# Antibody variants against a Bacilli phage tail protein

The target, a phage tail protein from Bacilli: MAVTGVTLSPKTSSAEAGTAGTRQLTATVAPTNATNKSVSYAIVPTTNGLSVNASGLISWNEDVPAGTYTTTVTTADGAKKDTHVLTLAEPEPDPPPEGE

The starting antibody Fv, numbered sequentially along its heavy and light chains: VH: QVQLVQSGAEVKKPGSSVKVSCKASGYTFGLGPVSWVRQAPGQGLEYLGIIQLSDGDTNYNEKFKGRVTITADKSTSTAYMELSSLRSEDTAVYYCARRLVRRSPSSPPSEVWGQGTMVTVSS VL: DVVMTQSPLSLPVTLGQPASISCRSSQSNADSDIPYWYYWFQQRPGQSPRRLIYEVSNRDSGVPDRFSGSGSGTDFTLKISRVEAEDVGVYYCMQARGHPLTFGQGTKLEIK

Predicted starting complex, target first:
């Protein structure tokens, strides 16, 4: 049974930059009785301290810049793809110290 | 340039609590979560926990068995660390630290530390 | 907890000479682990700690280029190519992979 698609869940995640963290992604290959359900992951842009492992776990350290990072899952059979976008948000600015 | 200014030294009796403040002043753009670290006299550094000011989310070192509580007031750019049920071994300098969050991989990161707050626990 | 073990704990150095400090993590790195979770700090006498090295080998903003870091797996090294009087203090390695964050015991660098 050939692979017809793959779904990556969730589609987006967010966290505040400056703290190390992880996010676990779940890839669901269609159809459920597909013979070869193998997938691979890649995350871009390539960034020191940011990775995704073979199980779909994204990891980042406290020095990964604020920005958006896209993980693509790709099926071995048929190269079907889906994506996830991690947003590491800039910290909300503190109130300015006006003349204080 | 940003500075972290901590509250003044405290002398406490065993069994009491202490609350140390850490206020950011100066340039606060890009200022990240607040970490708390302590250093007993003549000893090394020990991590207590961290708080994100944006949502108040915390993560603690379980060694302190719920004795530590970290809070924040984003409107004043101030974090607080409270340590309860004080023991003589809690005598230490308590530091806060904050990371300046990078916007680009080409920017070197930086981290700022408060001046430290001496907490002395004596009977 | 992950234990960070420093060597030596005391390091007397002649001005202008190199210094080297070792740190070993009790945490075994998997082949997918990136050493980007290891850091070095300096604490001058009477001062707060200051981060020197992030992600094993990169200098933080404003850190002089005489400081360098290296390492892989569980073994990490901080080097000072030519020790200056202002380098006196205690140096700590730290890991940020495992919870809680942990520091080495410290290495006291002194001018002899």
């Amino acid at each position: 049974m050939a692979v017809t698609g793959v779904t990556l869940s969730p589609k987006t995640s967010s966290a505040e930059a400056g703290t190390a963290g992880t996010r676990q992604l779940t890839a669901t290959v269609a159809p459920t009785n597909a013979t070869n359900k193998s997938v691979s992951y890649a995350i871009v842009p390539t960034t020191n301290g940011l990775s995704v492992n073979a199980s779909g776990l994204i990891s980042w350290n406290e020095d990964v810049p604020a920005g958006t990072y896209t993980t693509t899952v790709t099926t071995a059979d048929g190269a079907k793809k889906d994506t996830h976008v991690l947003t590491l948000a800039e910290p909300e600015p503190d109130p300015p110290p006006e003349g204080e | 340039q940003v500075q972290l200014v901590q509250s003044g030294a405290e002398v406490k009796k065993p069994g009491s609590s202490v609350k140390v403040s850490c206020k950011a002043s100066g340039y606060t753009f890009g200022l990240g979560p607040v970490s708390w670290v302590r250093q007993a006299p003549g000893q090394g550094l020990e991590y207590l926990g961290i708080i994100q000011l944006s949502d108040g989310d915390t993560n603690y070192n379980e060694k302190f068995k719920g004795r530590v509580t970290i809070t924040a007031d984003k409107s004043t750019s101030t974090a607080y660390m409270e340590l309860s049920s004080l023991r003589s071994e809690d005598t230490a300098v308590y530091y806060c630290a904050r990371r300046l969050v990078r916007r680009s991989p080409s920017s070197p990161p930086s981290e700022v530390w408060g001046q430290g707050t001496m907490v002395t626990v004596s009977s | 907890d992950v234990v960070m073990t420093q060597s030596p704990l005391s390091l007397p150095v002649t001005l202008g000479q190199p210094a080297s400090i070792s740190c070993r993590s009790s945490q075994s790195n998997a082949d997918s682990d990136i050493p980007y979770w290891y850091y070095w700090f300096q604490q001058r006498p009477g001062q707060s700690p200051r981060r020197l090295i992030y992600e094993v080998s990169n200098r933080d903003s404003g850190v002089p280029d005489r400081f360098s870091g290296s390492g892989s797996g569980t073994d990490f090294t901080l080097k000072i190519s030519r020790v200056e009087a202002e380098d006196v203090g205690v140096y700590y390695c730290m890991q940020a992979r495992g919870h809680p964050l942990t520091f080495g015991q410290g290495t006291k660098l002194e001018i002899k």

Every structure and binding outcome here is predicted, and none comes from a measurement.

## Trial 1

The heavy chain takes arginine in place of Gln52, which grazes target Glu16 and Thr19, and proline in place of Leu53, which grazes target Asp94. Threonine goes in place of light Glu55, which contacts target Asn48 and Asn61 and lies near Asp63.

Predicted affinity rises, making this the current lead. Heavy Arg52 packs against target Glu16 and Thr19, while heavy Pro53 makes no lasting contact. Light Thr55 keeps a hydrogen bond to target Asn61 and probably relieves repulsion from Asp63, though no change is tested alone.

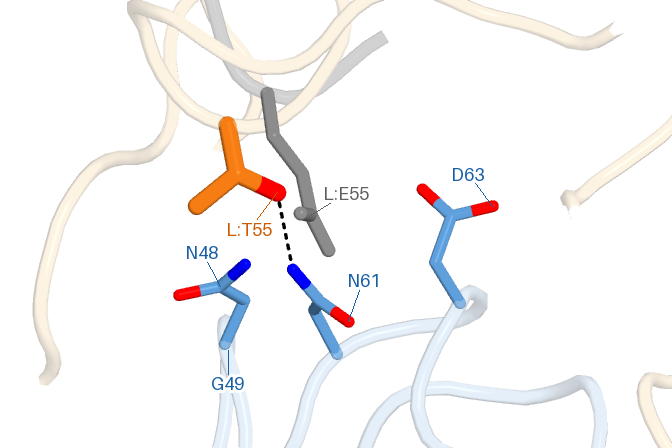
Threonine (orange) in place of light Glu55 (gray), with target Asn48, Asn61 and Asp63 (blue). Here and below, any dashes link polar atoms that lie close in one sampled model; the description keeps to bonds found in a majority of the models.

## Trial 2

Histidine goes in place of heavy Ser54, which hydrogen-bonds to target Glu16, and glutamate in place of heavy Arg99, which salt-bridges target Asp63.

Predicted affinity falls sharply, and no reliable pose emerges. A carboxylate facing target Glu62 and Asp63 would likely be repelled.

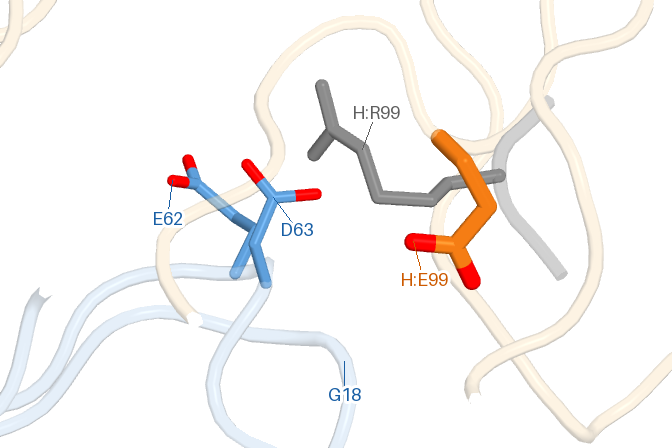
Glutamate in place of heavy Arg99, overlaid on the earlier pose with target Glu62 and Asp63.

## Trial 3

Methionine comes in place of heavy Leu31, which brushes target Pro91 and Asp94, and histidine in place of light Tyr39, which brushes target Asn61 through Asp63.

The variant is predicted to bind worse. Both new residues make only marginal contact, and gains and losses elsewhere offer no clear explanation.

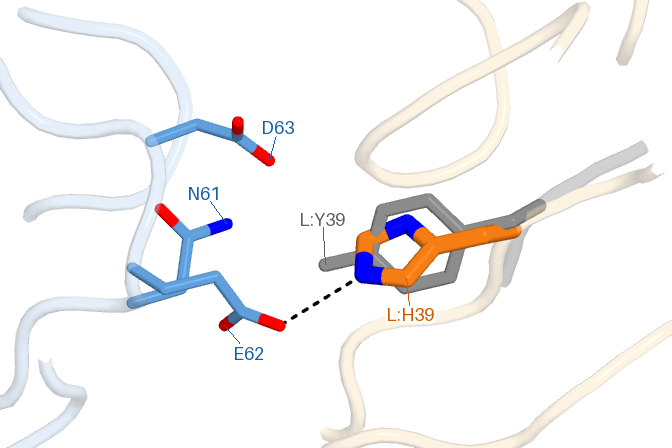
Histidine in place of light Tyr39, with target Asn61, Glu62 and Asp63.

## Trial 4

This trial puts tyrosine in place of heavy Pro109, which just reaches target Asp63, and asparagine in place of light Ile34, which rests on target Thr22.

The pair is computed to be strongly unfavorable, leaving the pose uncertain. Lost loop rigidity or nonpolar packing could be responsible.

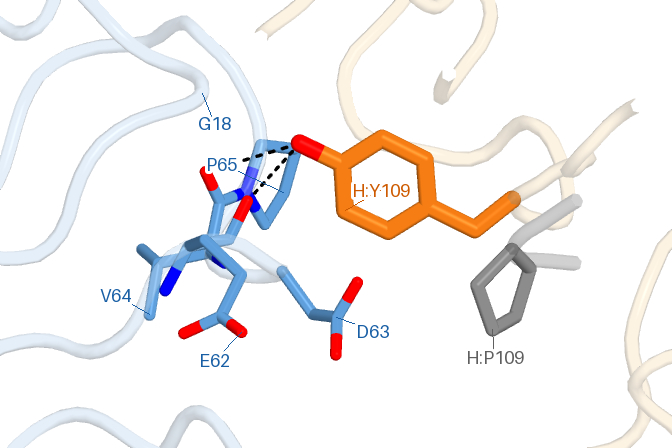
Tyrosine in place of heavy Pro109, with target Glu62, Asp63 and Pro65.

## Trial 5

Threonine goes in place of heavy Pro33, which lies against target Gly18 and Thr19, and tyrosine in place of heavy Arg99, the charge partner of target Asp63.

Predicted affinity decreases greatly, with no dependable pose. Tyrosine cannot form the salt bridge, which may contribute.

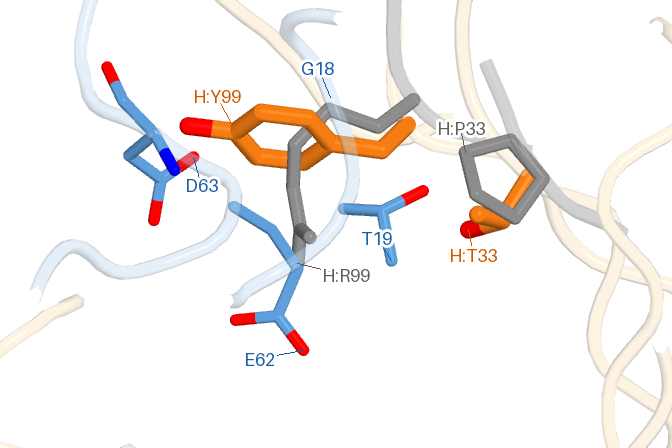
Threonine and tyrosine in place of heavy Pro33 and Arg99, overlaid on the earlier pose with target Gly18, Thr19 and Asp63.

## Trial 6

Arginine comes in place of heavy Thr28, which skims target Pro93 and Asp94. Glycine comes in place of heavy Arg102, which meets target Pro65 and hydrogen-bonds to the backbones of Asp63 and Ala66.

Predicted affinity increases, and both changes join the current lead. Heavy Arg28 lies along target Asp94 to Pro96 and hydrogen-bonds to the Asp94 backbone. Heavy Gly102 retains the backbone bond to target Ala66. The added hold on the target's acidic tail plausibly outweighs the lost side-chain contacts.

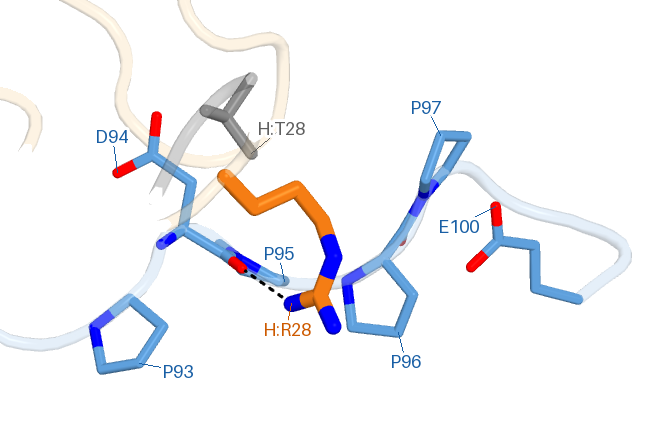
Arginine in place of heavy Thr28, with target Pro93 through Pro97.

## Trial 7

Leucine goes in place of heavy Phe29, which packs against target Pro93, and arginine in place of light Asn58, which hydrogen-bonds to target Asn48.

This design is predicted to bind much worse and cannot be placed confidently. Aromatic rings stack well on proline, so leucine may be a poor substitute.

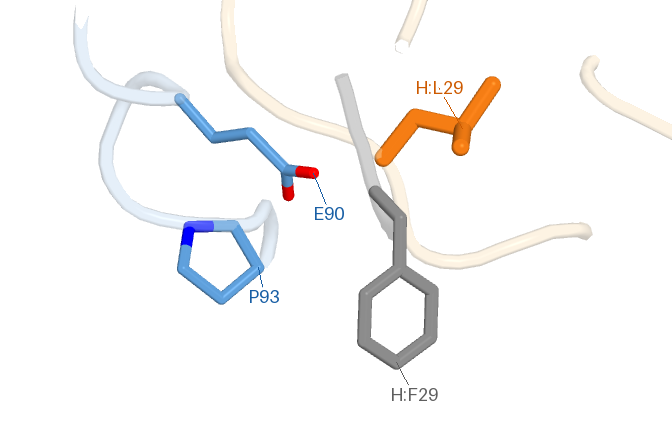
Leucine in place of heavy Phe29, with target Glu90 and Pro93.

## Trial 8

The changes are serine in place of heavy Arg99, still paired with target Asp63, and asparagine in place of light Ser57, which grazes target Asn48.

Predicted affinity falls steeply, and the pose is unresolved. Three different replacements of heavy Arg99 now accompany large losses, suggesting that its charge matters, although each has a companion change.

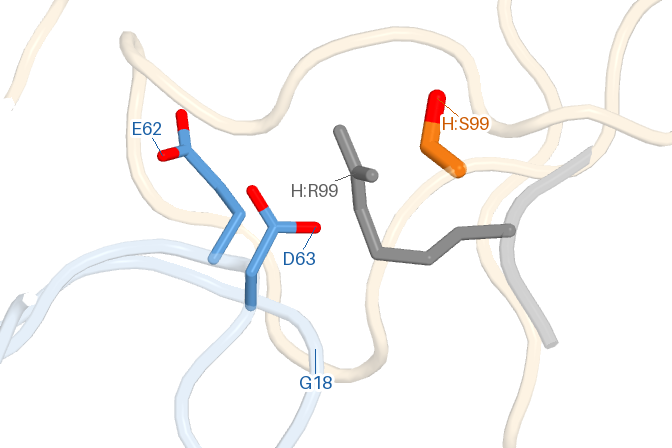
Serine in place of heavy Arg99, overlaid on the earlier pose with target Glu62 and Asp63.

## Trial 9

Tyrosine goes in place of heavy Val101, which touches target Ala17 and Pro91. The light chain takes serine in place of Tyr36, which contacts target Asn48, Gly49 and Asn61, and lysine in place of Tyr39, which hydrogen-bonds to target Asp63.

The combination is computed to be highly unfavorable. Yet heavy Tyr101 adds hydrogen bonds, and light Lys39 salt-bridges target Glu62 and Asp63. These gains may not repay the packing lost at light Ser36 and the release of target Asp94 by heavy Arg28.

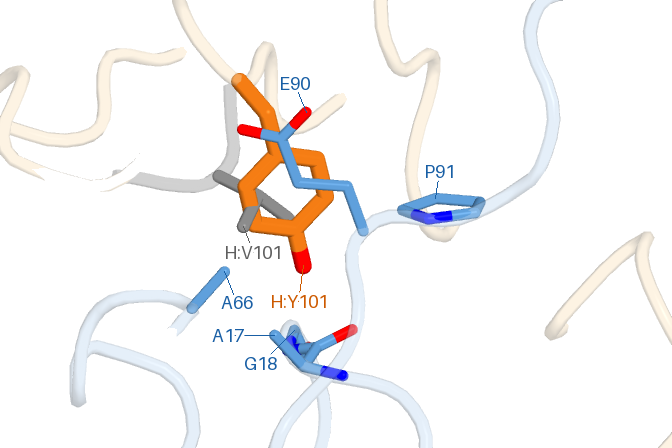
Tyrosine in place of heavy Val101, with target Ala17, Gly18 and Pro91.

## Trial 10

Leucine in place of heavy Phe29 is paired with histidine in place of light Tyr54, a framework residue. The original rings rest on target Pro93 and Asp63, respectively.

Predicted affinity decreases sharply, without a trustworthy pose. Weaker packing at either site could explain it.

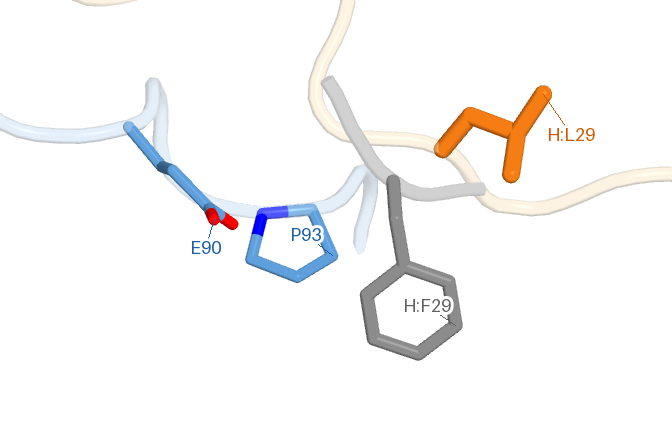
Leucine in place of heavy Phe29, beside target Glu90 and Pro93.

## Trial 11

Lysine comes in place of heavy Ser54, the hydrogen-bond partner of target Glu16, and serine in place of light Tyr36, which meets target Asn48, Gly49 and Asn61.

The variant is predicted to bind far worse. Heavy Lys54 salt-bridges target Glu16, but hydrogen bonds to target Thr19 and Asn61 disappear, perhaps costing more than the charge pair supplies.

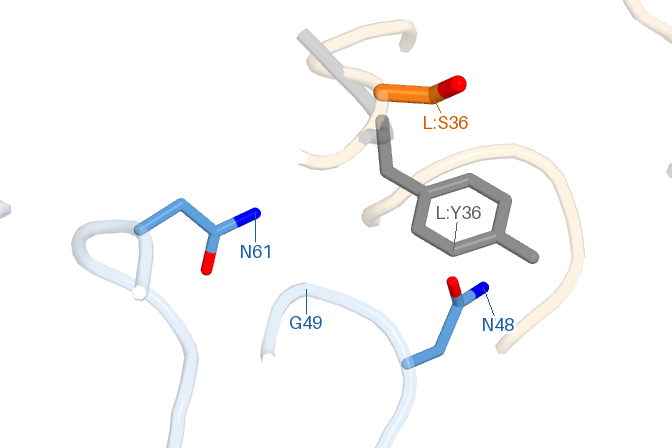
Serine in place of light Tyr36, with target Asn48, Gly49 and Asn61.

## Trial 12

Proline goes in place of light Tyr36, which contacts target Asn48, Gly49 and Asn61, and leucine in place of light Pro100, which has no stable target contact.

Predicted affinity rises, and this becomes the current lead. Neither new residue steadily touches the target, but light Trp37 now packs against target Gly49, and light Tyr39 hydrogen-bonds to target Asn61. Proline may shape the loop in a way serine cannot, though the leucine could also contribute.

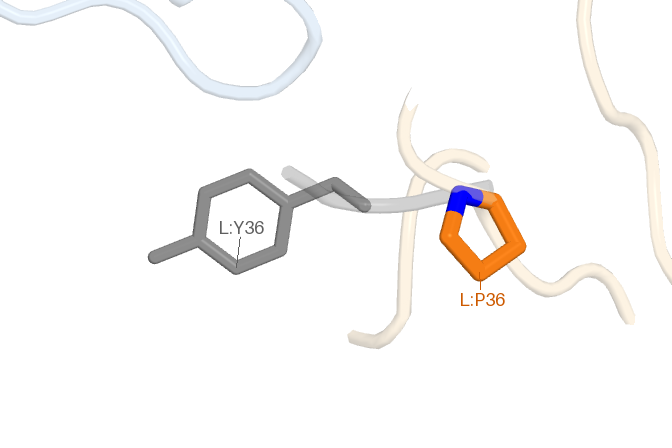
Proline in place of light Tyr36, with the old binder overlaid on the new pose.

## Trial 13

Leucine again goes in place of heavy Phe29, which rests on target Pro93, now with methionine in place of light Asp33, which skims target Asn53, Leu57 and Ser59.

Predicted affinity falls. Light Met33 packs against target Leu57, but heavy Leu29 scarcely reaches target Pro93, and heavy Arg28 loses its hydrogen bonds to target Asp94. A loosened tail is the likely cost.

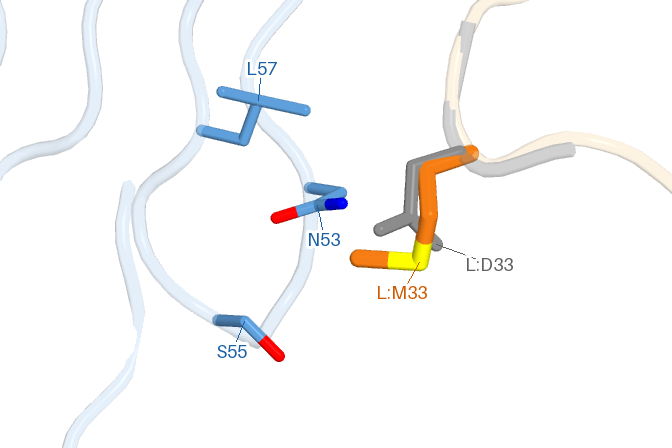
Methionine in place of light Asp33, with target Asn53, Ser55 and Leu57.

## Trial 14

Serine comes in place of heavy Arg28, which holds target Asp94 and Pro96. The light chain takes glycine in place of Pro35 and proline in place of Tyr54, which touch target Ser59 and Asp63, respectively.

The set is computed to be very unfavorable. The pose shifts, and none of the new residues keeps a steady contact, probably because the smaller side chains remove several supports at once.

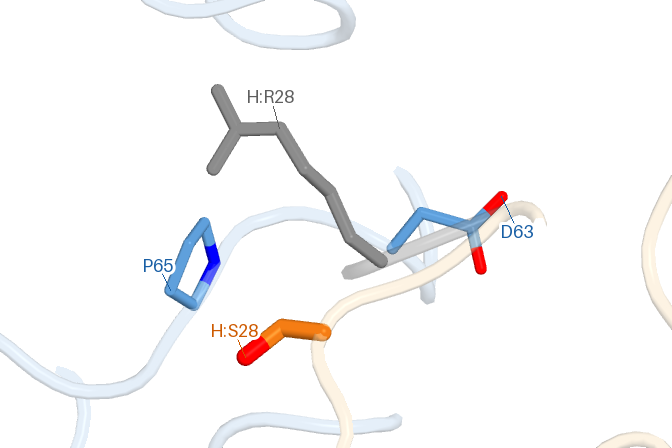
Serine in place of heavy Arg28, with target Asp63 and Pro65 and the old binder overlaid on the new pose.

## Trial 15

Isoleucine goes in place of heavy Leu31, which grazes target Pro91 and Asp94. The light chain takes glycine in place of Asp33, near target Leu57, and arginine in place of Pro35, which rests on target Ser59.

Predicted affinity decreases greatly. All three make only glancing contact, and heavy Arg28 loses its hydrogen bonds to target Asp94. Adding glycine while removing proline may slacken the light-chain loop.

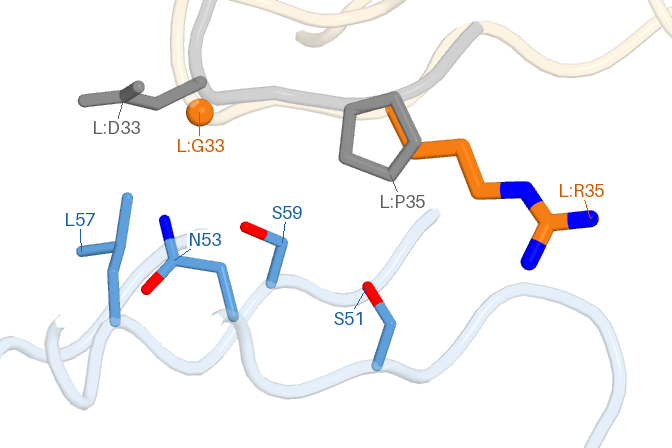
Glycine and arginine in place of light Asp33 and Pro35, with target Ser51, Leu57 and Ser59.

## Trial 16

Asparagine comes in place of heavy Pro33, which packs against target Gly18, and histidine in place of light Ser57, which brushes target Asn48.

Predicted affinity is essentially unchanged, so the current lead stays. Heavy Asn33 hydrogen-bonds to target Gly18 and Thr19, and light His57 to target Asn48, while light Thr55 loses its bond to target Asn61. The new bonds may merely offset that loss and the cost of displacing water.

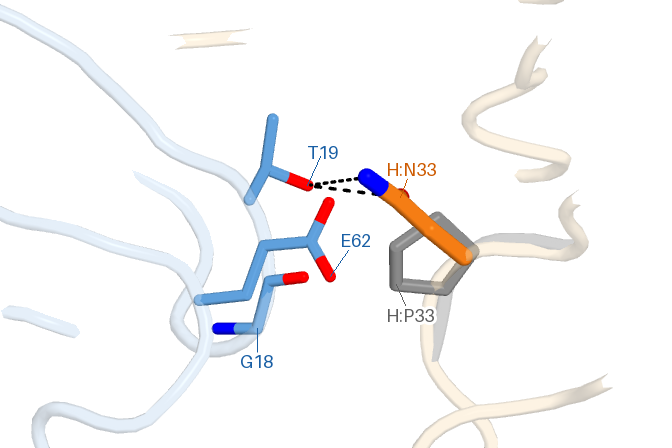
Asparagine in place of heavy Pro33, with target Gly18 and Thr19.

## Trial 17

Tyrosine goes in place of heavy Val101, which contacts target Ala17 and Pro91, and isoleucine in place of light Thr55, which hydrogen-bonds to target Asn61.

The design is predicted to bind much worse, and no convincing pose results. Crowding by the ring or loss of the threonine hydroxyl could be the cause.

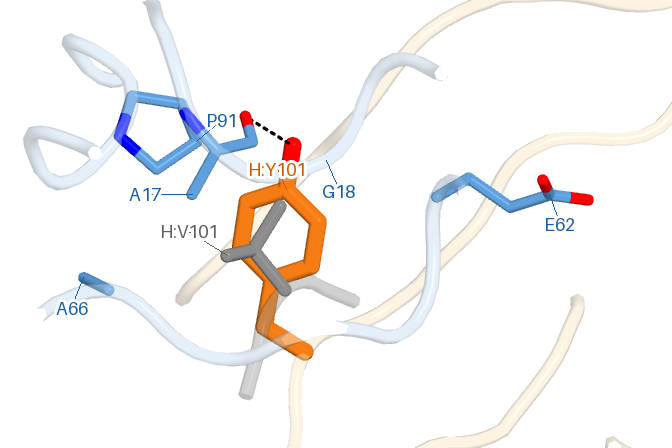
Tyrosine in place of heavy Val101, with target Ala17, Ala66 and Pro91.

## What the target wants from a binder

The best design overall comes from trial 12: VH: QVQLVQSGAEVKKPGSSVKVSCKASGYRFGLGPVSWVRQAPGQGLEYLGIIRPSDGDTNYNEKFKGRVTITADKSTSTAYMELSSLRSEDTAVYYCARRLVGRSPSSPPSEVWGQGTMVTVSS VL: DVVMTQSPLSLPVTLGQPASISCRSSQSNADSDIPPWYYWFQQRPGQSPRRLIYTVSNRDSGVPDRFSGSGSGTDFTLKISRVEAEDVGVYYCMQARGHLLTFGQGTKLEIK

It carries heavy Arg28, Arg52, Pro53 and Gly102 with light Pro36, Thr55 and Leu100. It is predicted to bind far better than the start, with moderate confidence in the modelled interface.

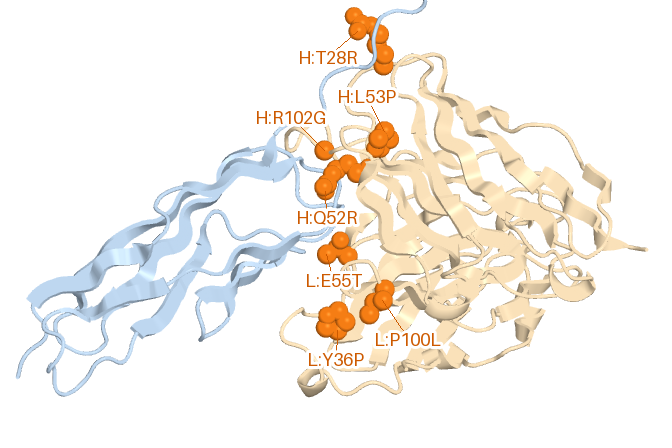
The final complex, with the target pale blue, the binder pale orange and changed side chains as orange spheres.

The predictions favor positive and polar groups around target Asn61 to Asp63: arginines at heavy 99 and light 51, tyrosines at light 39 and 54, and a small, neutral hydrogen-bonding residue at light 55. Along the target's acidic, proline-rich tail, they favor heavy Arg28, an aromatic ring at heavy 29 and the salt bridge from heavy Lys74. Near target Glu16 to Thr19, they favor heavy Arg52 with compact residues at heavy 54 and 101. Prolines at light 35 and 36 may steady their loop.

Because the changes come in groups, these preferences are inferences. They argue against placing acids near target Asp63, removing heavy Arg99 or Phe29, putting a bulky ring at heavy 101, or adding a salt bridge at the expense of existing contacts.